Mutating a minibinder against a transglycosylase SLT domain

The target is a transglycosylase SLT domain-containing protein from Pseudomonadota, and the sequence used may be just one domain of it.

Target sequence: MRPAYAQDCWTQAARTYGVDAKLLYVIASRESGLNATAVSRNKDGSFDIGIMQINSRWLPFLRRYGIDKQRLFDRCTNESVGAWILAGNITQYGANWRAVGGYNAHTLEKQRIYARKIYDSYYAERSPIPMKRAKKSSARSRVSKNSL

Starting binder, 69 residues: MTPKEFKKLLKKRSPLREEAKKEVEGLSPEELAELMKKYEEMLSKINPDFARYFVVFLFNIYEEFQEEQ

This is the structural model for those sequences.
Amino acid sequence: MRPAYAQDCWTQAARTYGVDAKLLYVIASRESGLNATAVSRNKDGSFDIGIMQINSRWLPFLRRYGIDKQRLFDRCTNESVGAWILAGNITQYGANWRAVGGYNAHTLEKQRIYARKIYDSYYAERSPIPMKRAKKSSARSRVSKNSL
Amino acid sequence: MTPKEFKKLLKKRSPLREEAKKEVEGLSPEELAELMKKYEEMLSKINPDFARYFVVFLFNIYEEFQEEQ
Repeated sequence: MRPAYAQDCWTQAARTYGVDAKLLYVIASRESGLNATAVSRNKDGSFDIGIMQINSRWLPFLRRYGIDKQRLFDRCTNESVGAWILAGNITQYGANWRAVGGYNAHTLEKQRIYARKIYDSYYAERSPIPMKRAKKSSARSRVSKNSL
Repeated sequence: MTPKEFKKLLKKRSPLREEAKKEVEGLSPEELAELMKKYEEMLSKINPDFARYFVVFLFNIYEEFQEEQ
């Protein structure tokens, strides 16, 4: 059996947090090249962990849920945390491309730069996730094409 | 609590938002985690979904201060 949980994990994370599964995939592709073992060091001494590049400053909080650094190398755990963060951004900024920019950056100018990169990838790439086309129009968290 | 109601509470000029910004300023990562834990526990008694997303809001405010430096 192919690791069905790998494909189901995108769909499960997206469904659990009410976000667009294709958007999660595009973010992960941009962040790590879909590499579940990726680690990137930041200038401030923190590091980004796993397929969705979860920042290590989350770890003290995530330990409440049994999620340490090692658990973030598990794709499904990492994808769920990333989806949760994205959903929180959407709640904070609205279902628009600023919320997407907030995944990587936290000042408006940097958020717009990141969001444009994701926007370009989103509209250039076909989703590998086996979902009906109607999903594109039904996601509440789906950002407007023109929100940038 | 609905996403719309949550967004209203976090509006740029909301008292809750402004108080949270003051509390986050100048914290260490460990202090931030304790603040996040405090808010999550307190707010979960009212609305668990709000509590979880408010935690993301706190993290984002902290990160904004880091990027502005």

The site is mostly helical. One stretch of the target presents Arg57, Trp58, Phe61, Arg64 and Tyr65, another runs from Trp84 to Tyr93, and a loop carries His106 and Thr107. The binder meets them mainly with its second and third helices. All structures here are computed, and calculation rather than experiment decides whether a mutation strengthens, weakens or maintains binding. Each variant is compared with the parent, the best design up to that point.

1. E64F is predicted to diminish binding sharply. In the parent, Glu64 on the binder's third helix lies against the target's His106. The variant cannot be placed reliably, so its contacts are unknown, but a large, rigid ring may fit poorly beside this loop.

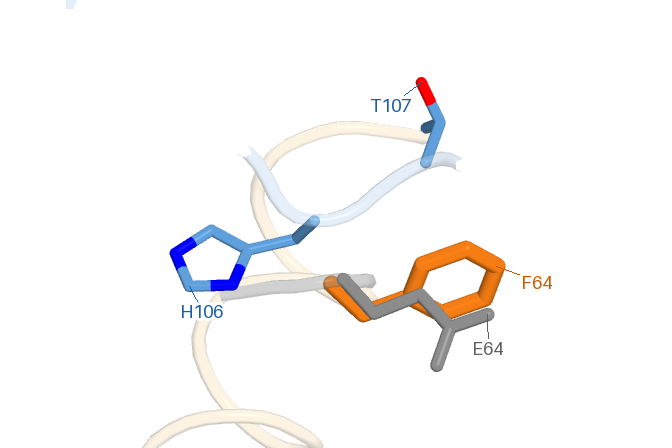
E64F near the target's His106 and Thr107, with the old side chain gray, the new one orange and target residues blue. Throughout, dashed lines are the polar contacts of just the one model drawn; the text counts only contacts that most of the models share.

2. With L32F, predicted affinity decreases greatly. The binder's Leu32, in helix 2, has no lasting target contact, whereas the phenylalanine reaches the target's Arg57. Meanwhile, binder Val55 loses target Trp84 and binder Val56 loses target Ile85. In this parent, the added bulk may unsettle the hydrophobic center.

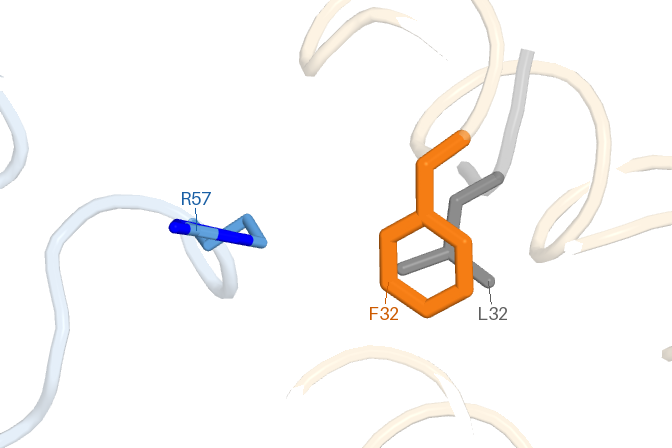
L32F and the target's Arg57.

3. K7M/Y62E/E63Q is predicted to be very damaging. The binder's Lys7 and Tyr62 only graze the target, but its Glu63 forms a salt bridge with target Arg57 and rests against His106. Glutamine cannot supply that charge. With three mutations and no dependable model of the complex, however, the cause stays open.

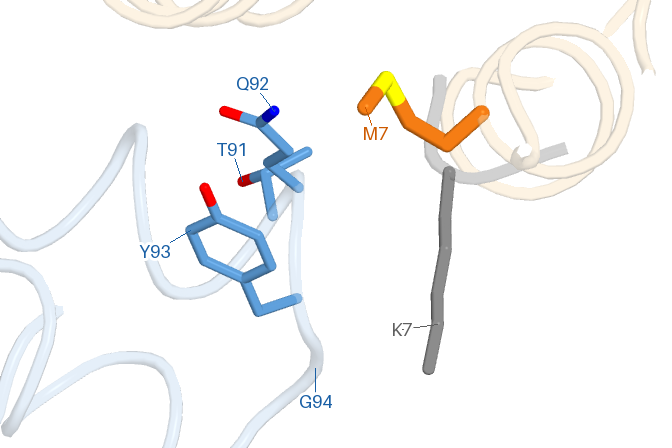
K7M beside target residues Thr91 to Gly94.

4. F59Y is predicted to diminish binding severely. The binder's Phe59, in helix 3, nestles against the target's Arg57 and Trp58, and the variant finds no convincing binding position. Tyrosine adds only a hydroxyl, which suggests a spot closely matched to phenylalanine. A polar group is costly to bury without a hydrogen-bond partner.

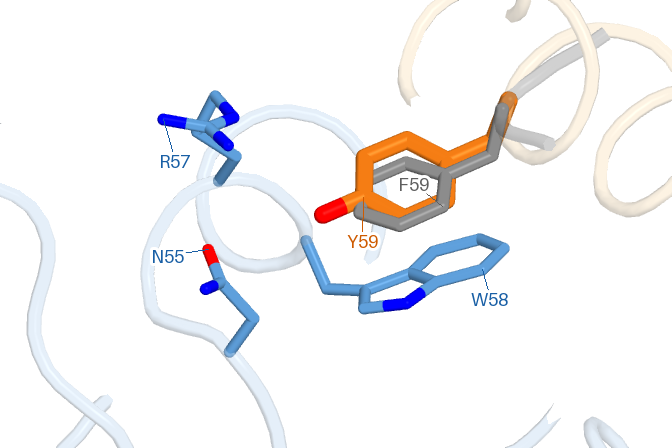
F59Y laid onto the parent's pose, with the target's Asn55, Arg57 and Trp58.

5. Predicted affinity decreases steeply for E63D/Q66M/E68Q. The binder's Gln66 and Glu68 have only marginal contact with target Arg57 and Thr107, respectively. Aspartate at binder position 63 keeps the charge but may be too short to bridge to Arg57. This is conjecture, since the variant's placement is uncertain.

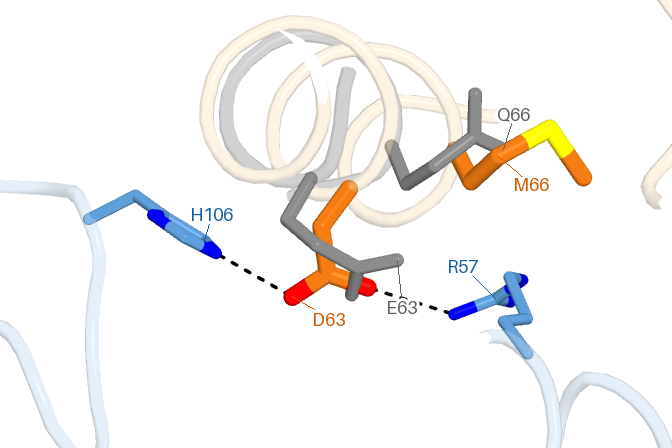
E63D and Q66M with the target's Arg57 and His106.

6. R17F/F57I is predicted to boost binding, and this variant becomes the parent. The binder's Arg17 brushes target Gln92, while its replacement makes no consistent contact. At binder position 57, isoleucine lies against Gln92 just as phenylalanine does. The smaller side chain may sit more comfortably, but neither mutation can be credited separately.

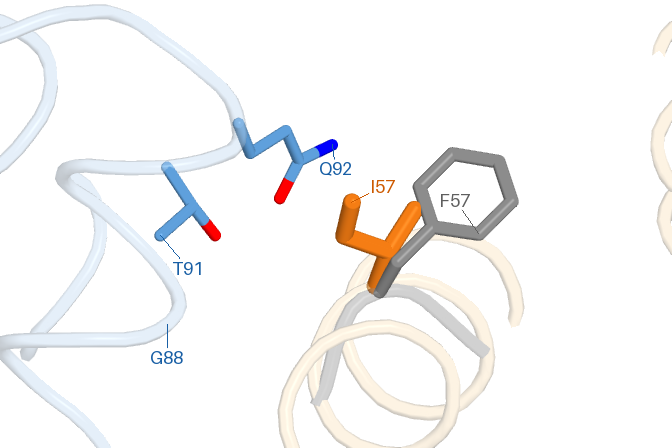
F57I with the target's Gly88, Thr91 and Gln92.

7. P3E/K37E/E63Y is predicted to be tolerated, without gain, so the parent stays. Binder position 3 loses contact with target Ile90 and Thr91. Glu37 turns the binder's like-charge encounter with target Arg64 into a salt bridge, although binder Glu40 loses its own bridge there. The binder's Tyr63 gives up the bridge to target Arg57 but still lies against it and His106, so a charge at 63 seems dispensable here.

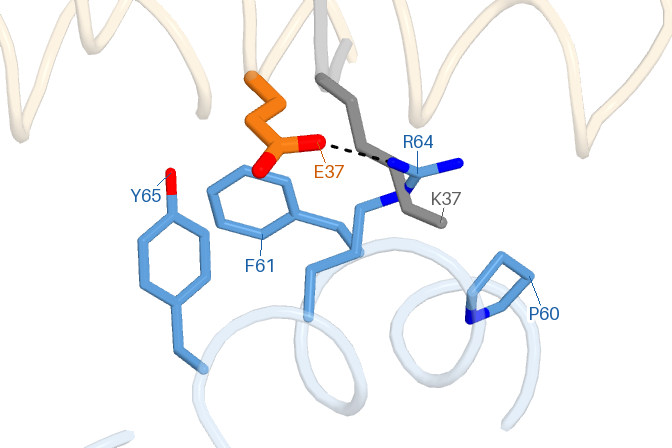
K37E with the target's Pro60, Phe61, Arg64 and Tyr65.

8. P3Q is predicted to be advantageous and is carried forward. The binder's Pro3, early in helix 1, touches target Ile90 and Thr91, whereas glutamine makes no lasting contact. Binder Phe50 also takes over from Phe6 against Thr91. These shifts do not clearly explain the gain.

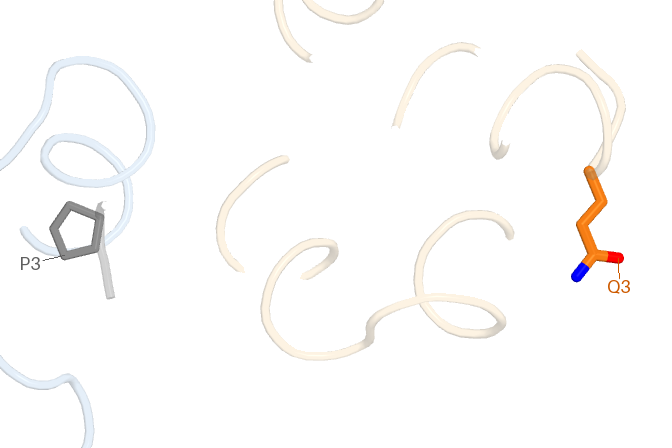
P3Q with the old binder laid onto the new pose, and no target residue close enough to draw.

9. For Q3P/E41Q, predicted affinity decreases. The restored proline skims target Ile90 and Thr91, and binder Phe6 replaces Phe50 at Thr91. The binder's Gln41 still touches target Arg64 but lacks the glutamate's salt bridge. Undoing the previous gain could account for the decline, with or without a cost from the lost charge.

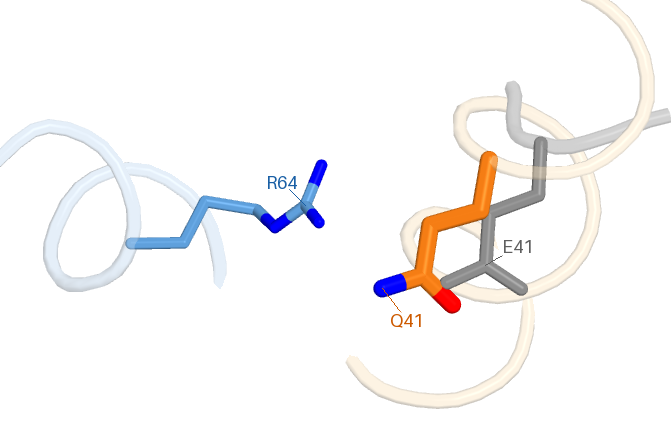
E41Q and the target's Arg64.

10. Y53M/I57E is predicted to be highly damaging. The binder's Tyr53 spreads across target Tyr17, Trp84, Ala87, Gly88 and Thr91, and its Ile57 covers Thr91 and Gln92. No trustworthy complex emerges. Small alanine and glycine residues leave a flat helical surface that plausibly suits a ring better than methionine, and glutamate puts a charge in place of nonpolar cover.

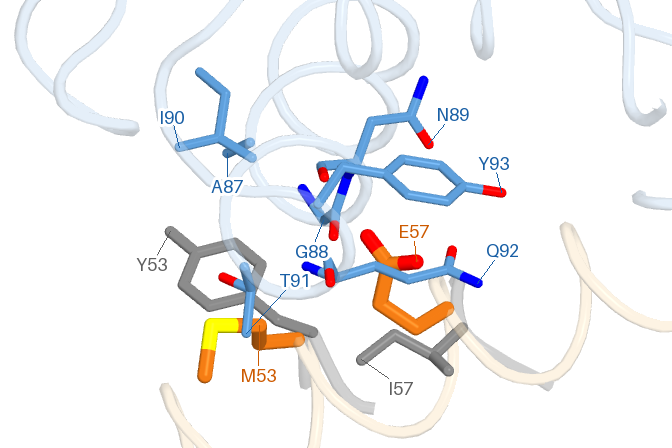
Y53M and I57E laid onto the parent's pose, along target residues Ala87 to Tyr93.

11. M36I/V55I/E67A is predicted to diminish binding greatly. The binder's Met36 and Val55 both touch target Trp58 and Phe61. As isoleucines, both lose Trp58, and position 55 also loses Phe61, keeping only Trp84. Binder Glu67 hydrogen-bonds to the backbone of target His106 and Thr107 and to the Thr107 side chain, which alanine cannot do. Both the aromatic patch and the loop lose contacts, and either could matter.

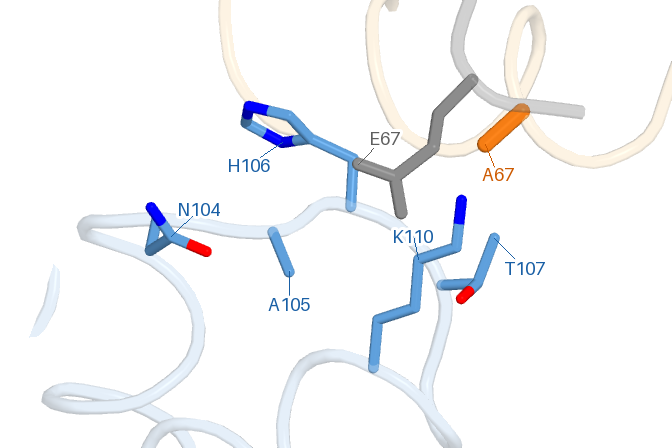
E67A with target residues Asn104 to Thr107 and Lys110.

12. K37E/E41Q leaves predicted affinity essentially unchanged, and the parent is kept. The binder's Glu37 gains a salt bridge to target Arg64, while Gln41 loses one and drops out of contact. The arginine seems simply to exchange partners along helix 2.

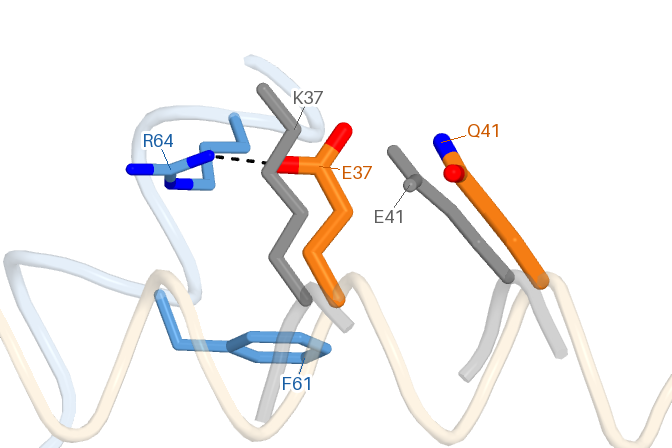
K37E and E41Q with the target's Phe61 and Arg64.

13. F17H/P29L/E41R is predicted to be tolerated but does not displace the parent. Binder position 17 loses a faint contact with target Gln92, and leucine at 29 rests against target Arg57 as proline does. The binder's Arg41 forfeits the salt bridge to target Arg64, suggesting that this bridge contributes little.

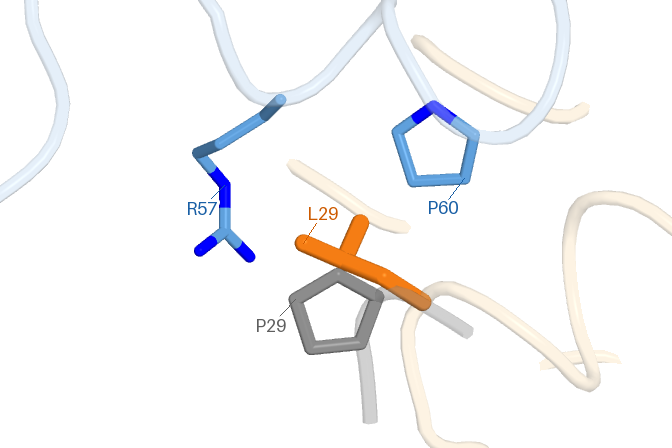
P29L with the target's Arg57 and Pro60.

14. With V56Y/F59L/E67D, predicted affinity decreases drastically. In the parent, binder Val56 fits among target Trp58, Trp84, Ile85 and Gly88, Phe59 meets Arg57 and Trp58, and Glu67 holds the loop. The variant adopts a different pose in which none of these positions keeps a stable contact. Tyrosine may overfill the valine's niche, while leucine and aspartate may fall short of their partners.

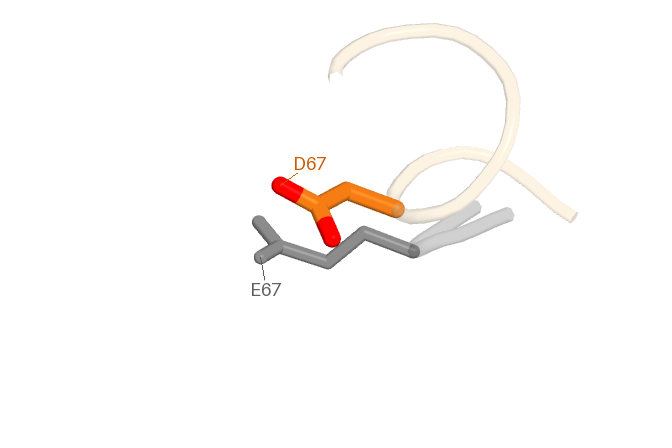
E67D with the old binder laid onto the new pose, and no target residue near enough to show.

15. Q3P/P29A/L32F is predicted to boost binding and gives the new parent. The binder's Pro3 lightly touches target Ile90 and Thr91, Ala29 has less contact with target Arg57 than proline does, and Phe32, like leucine, makes no lasting target contact. Binder Arg52 gains contact with target Tyr65. L32F alone is predicted to be very damaging in variant 2, where the ring meets Arg57. Alanine one turn away may now make room for it, though other positions also differ.

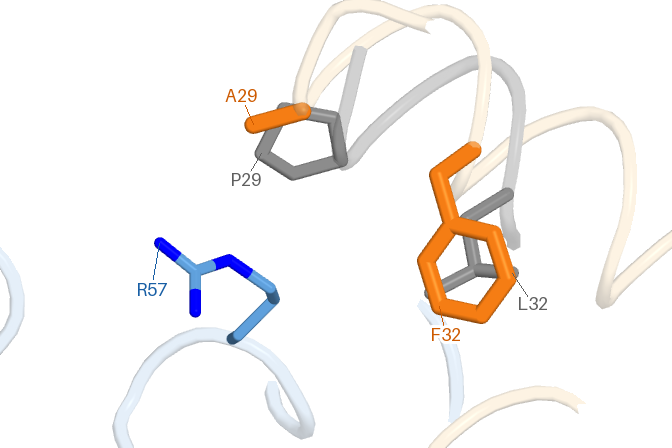
P29A and L32F with the target's Arg57.

16. F59L/N60T/E67Q is predicted to be severely damaging. Besides altering the binder's Phe59 and Glu67, it removes Asn60, which hydrogen-bonds to target Asn89 and Gln92 and touches His106. Threonine may not reach those partners, and glutamine lacks the charge that suits backbone NH groups. The variant has no reliable pose, and the three effects cannot be separated.

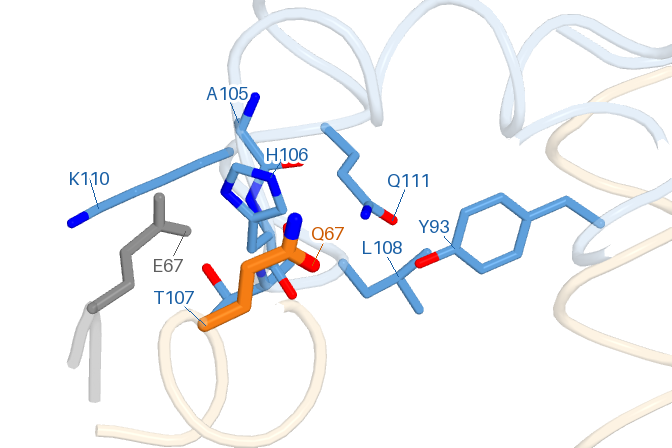
E67Q laid onto the parent's pose, near target residues including His106, Thr107 and Lys110.

17. Predicted affinity decreases markedly with Y53N/F59W, and the modelled complex is too uncertain to read. Asparagine is probably too small and polar to replace the binder's Tyr53 over target Trp84, Ala87, Gly88 and Thr91. Tryptophan may crowd the place that binder Phe59 occupies beside target Arg57 and Trp58.

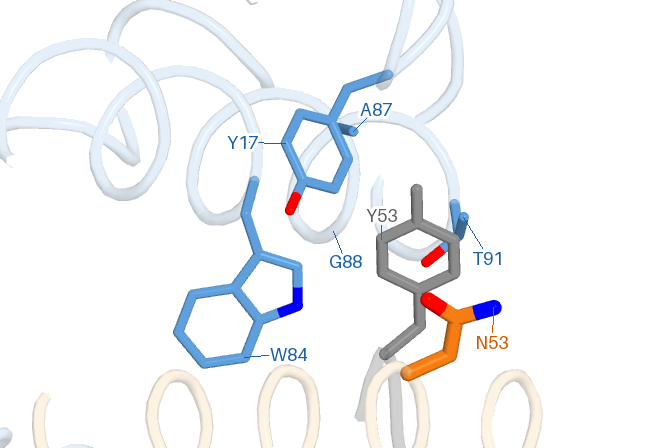
Y53N laid onto the parent's pose, with the target's Tyr17, Trp84, Ala87, Gly88 and Thr91.

18. P3M/I57H/E64S is predicted to diminish binding substantially. The binder's Met3 settles against target Thr91, and His57 adds a hydrogen bond to target Gln92. However, binder Ser64 scarcely reaches target His106, and binder Tyr53 loses target Trp84. The new hydrogen bond apparently does not offset what is lost.

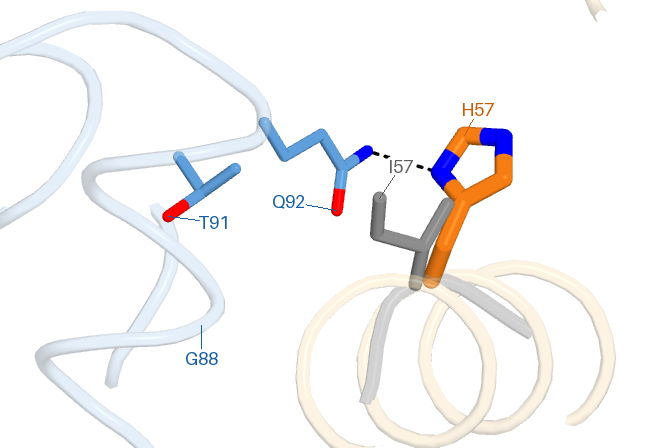
I57H with the target's Gly88, Thr91 and Gln92.

19. R52L/E64L is predicted to be tolerated, and the parent stands. The binder's Leu52 keeps the arginine's contacts with target Tyr65 and Trp84, adding Phe61 and a backbone hydrogen bond to Trp84. Binder Leu64 keeps target His106 and adds Thr107. Neither position appears to need its charge, but the extra contacts bring no clear gain.

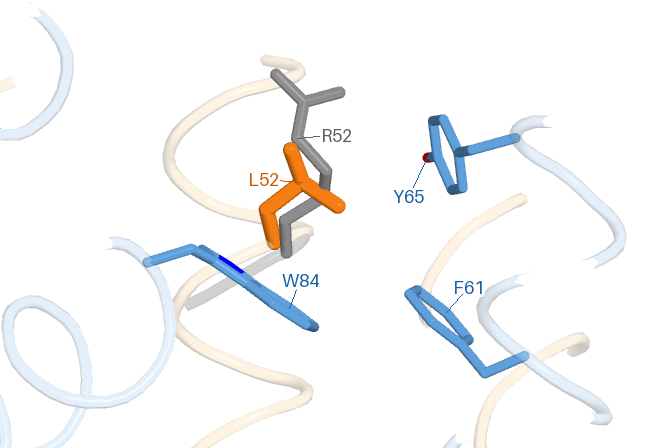
R52L with the target's Phe61, Tyr65 and Trp84.

The best design overall is variant 15, which differs from the start by R17F/P29A/L32F/F57I. Its predicted binding is far stronger, and its interface is modelled with confidence.

Final sequence: MTPKEFKKLLKKRSPLFEEAKKEVEGLSAEEFAELMKKYEEMLSKINPDFARYFVVILFNIYEEFQEEQ

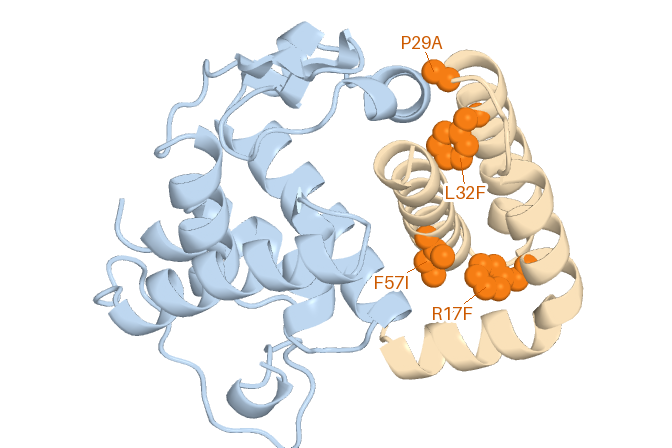
The final complex, with the target pale blue, the binder pale orange and side chains that differ from the start as orange spheres.

The predictions favor a binder that covers the target's Trp58, Phe61 and Trp84 with closely fitting nonpolar side chains: Met36, Val55, Val56 and Phe59. Along the target helix from Trp84 to Gln92, they favor the ring of binder Tyr53, a nonpolar Ile57 and the hydrogen-bonding amide of Asn60. The target's His106 and Thr107 loop appears to suit the reach and carboxylate of binder Glu67. Of these preferences, only Phe59 is tested by a single mutation, so the others are less certain.

There is more freedom around target Arg64, where salt bridges can be traded with little predicted effect. In combinations, the binder also accepts tyrosine at 63 and leucine at 52 and 64. The predictions argue against resizing the central hydrophobic residues, putting polar groups at binder positions 57 or 59, shortening Glu67 or placing phenylalanine at 64. They favor Phe32 only in a design that also carries Ala29.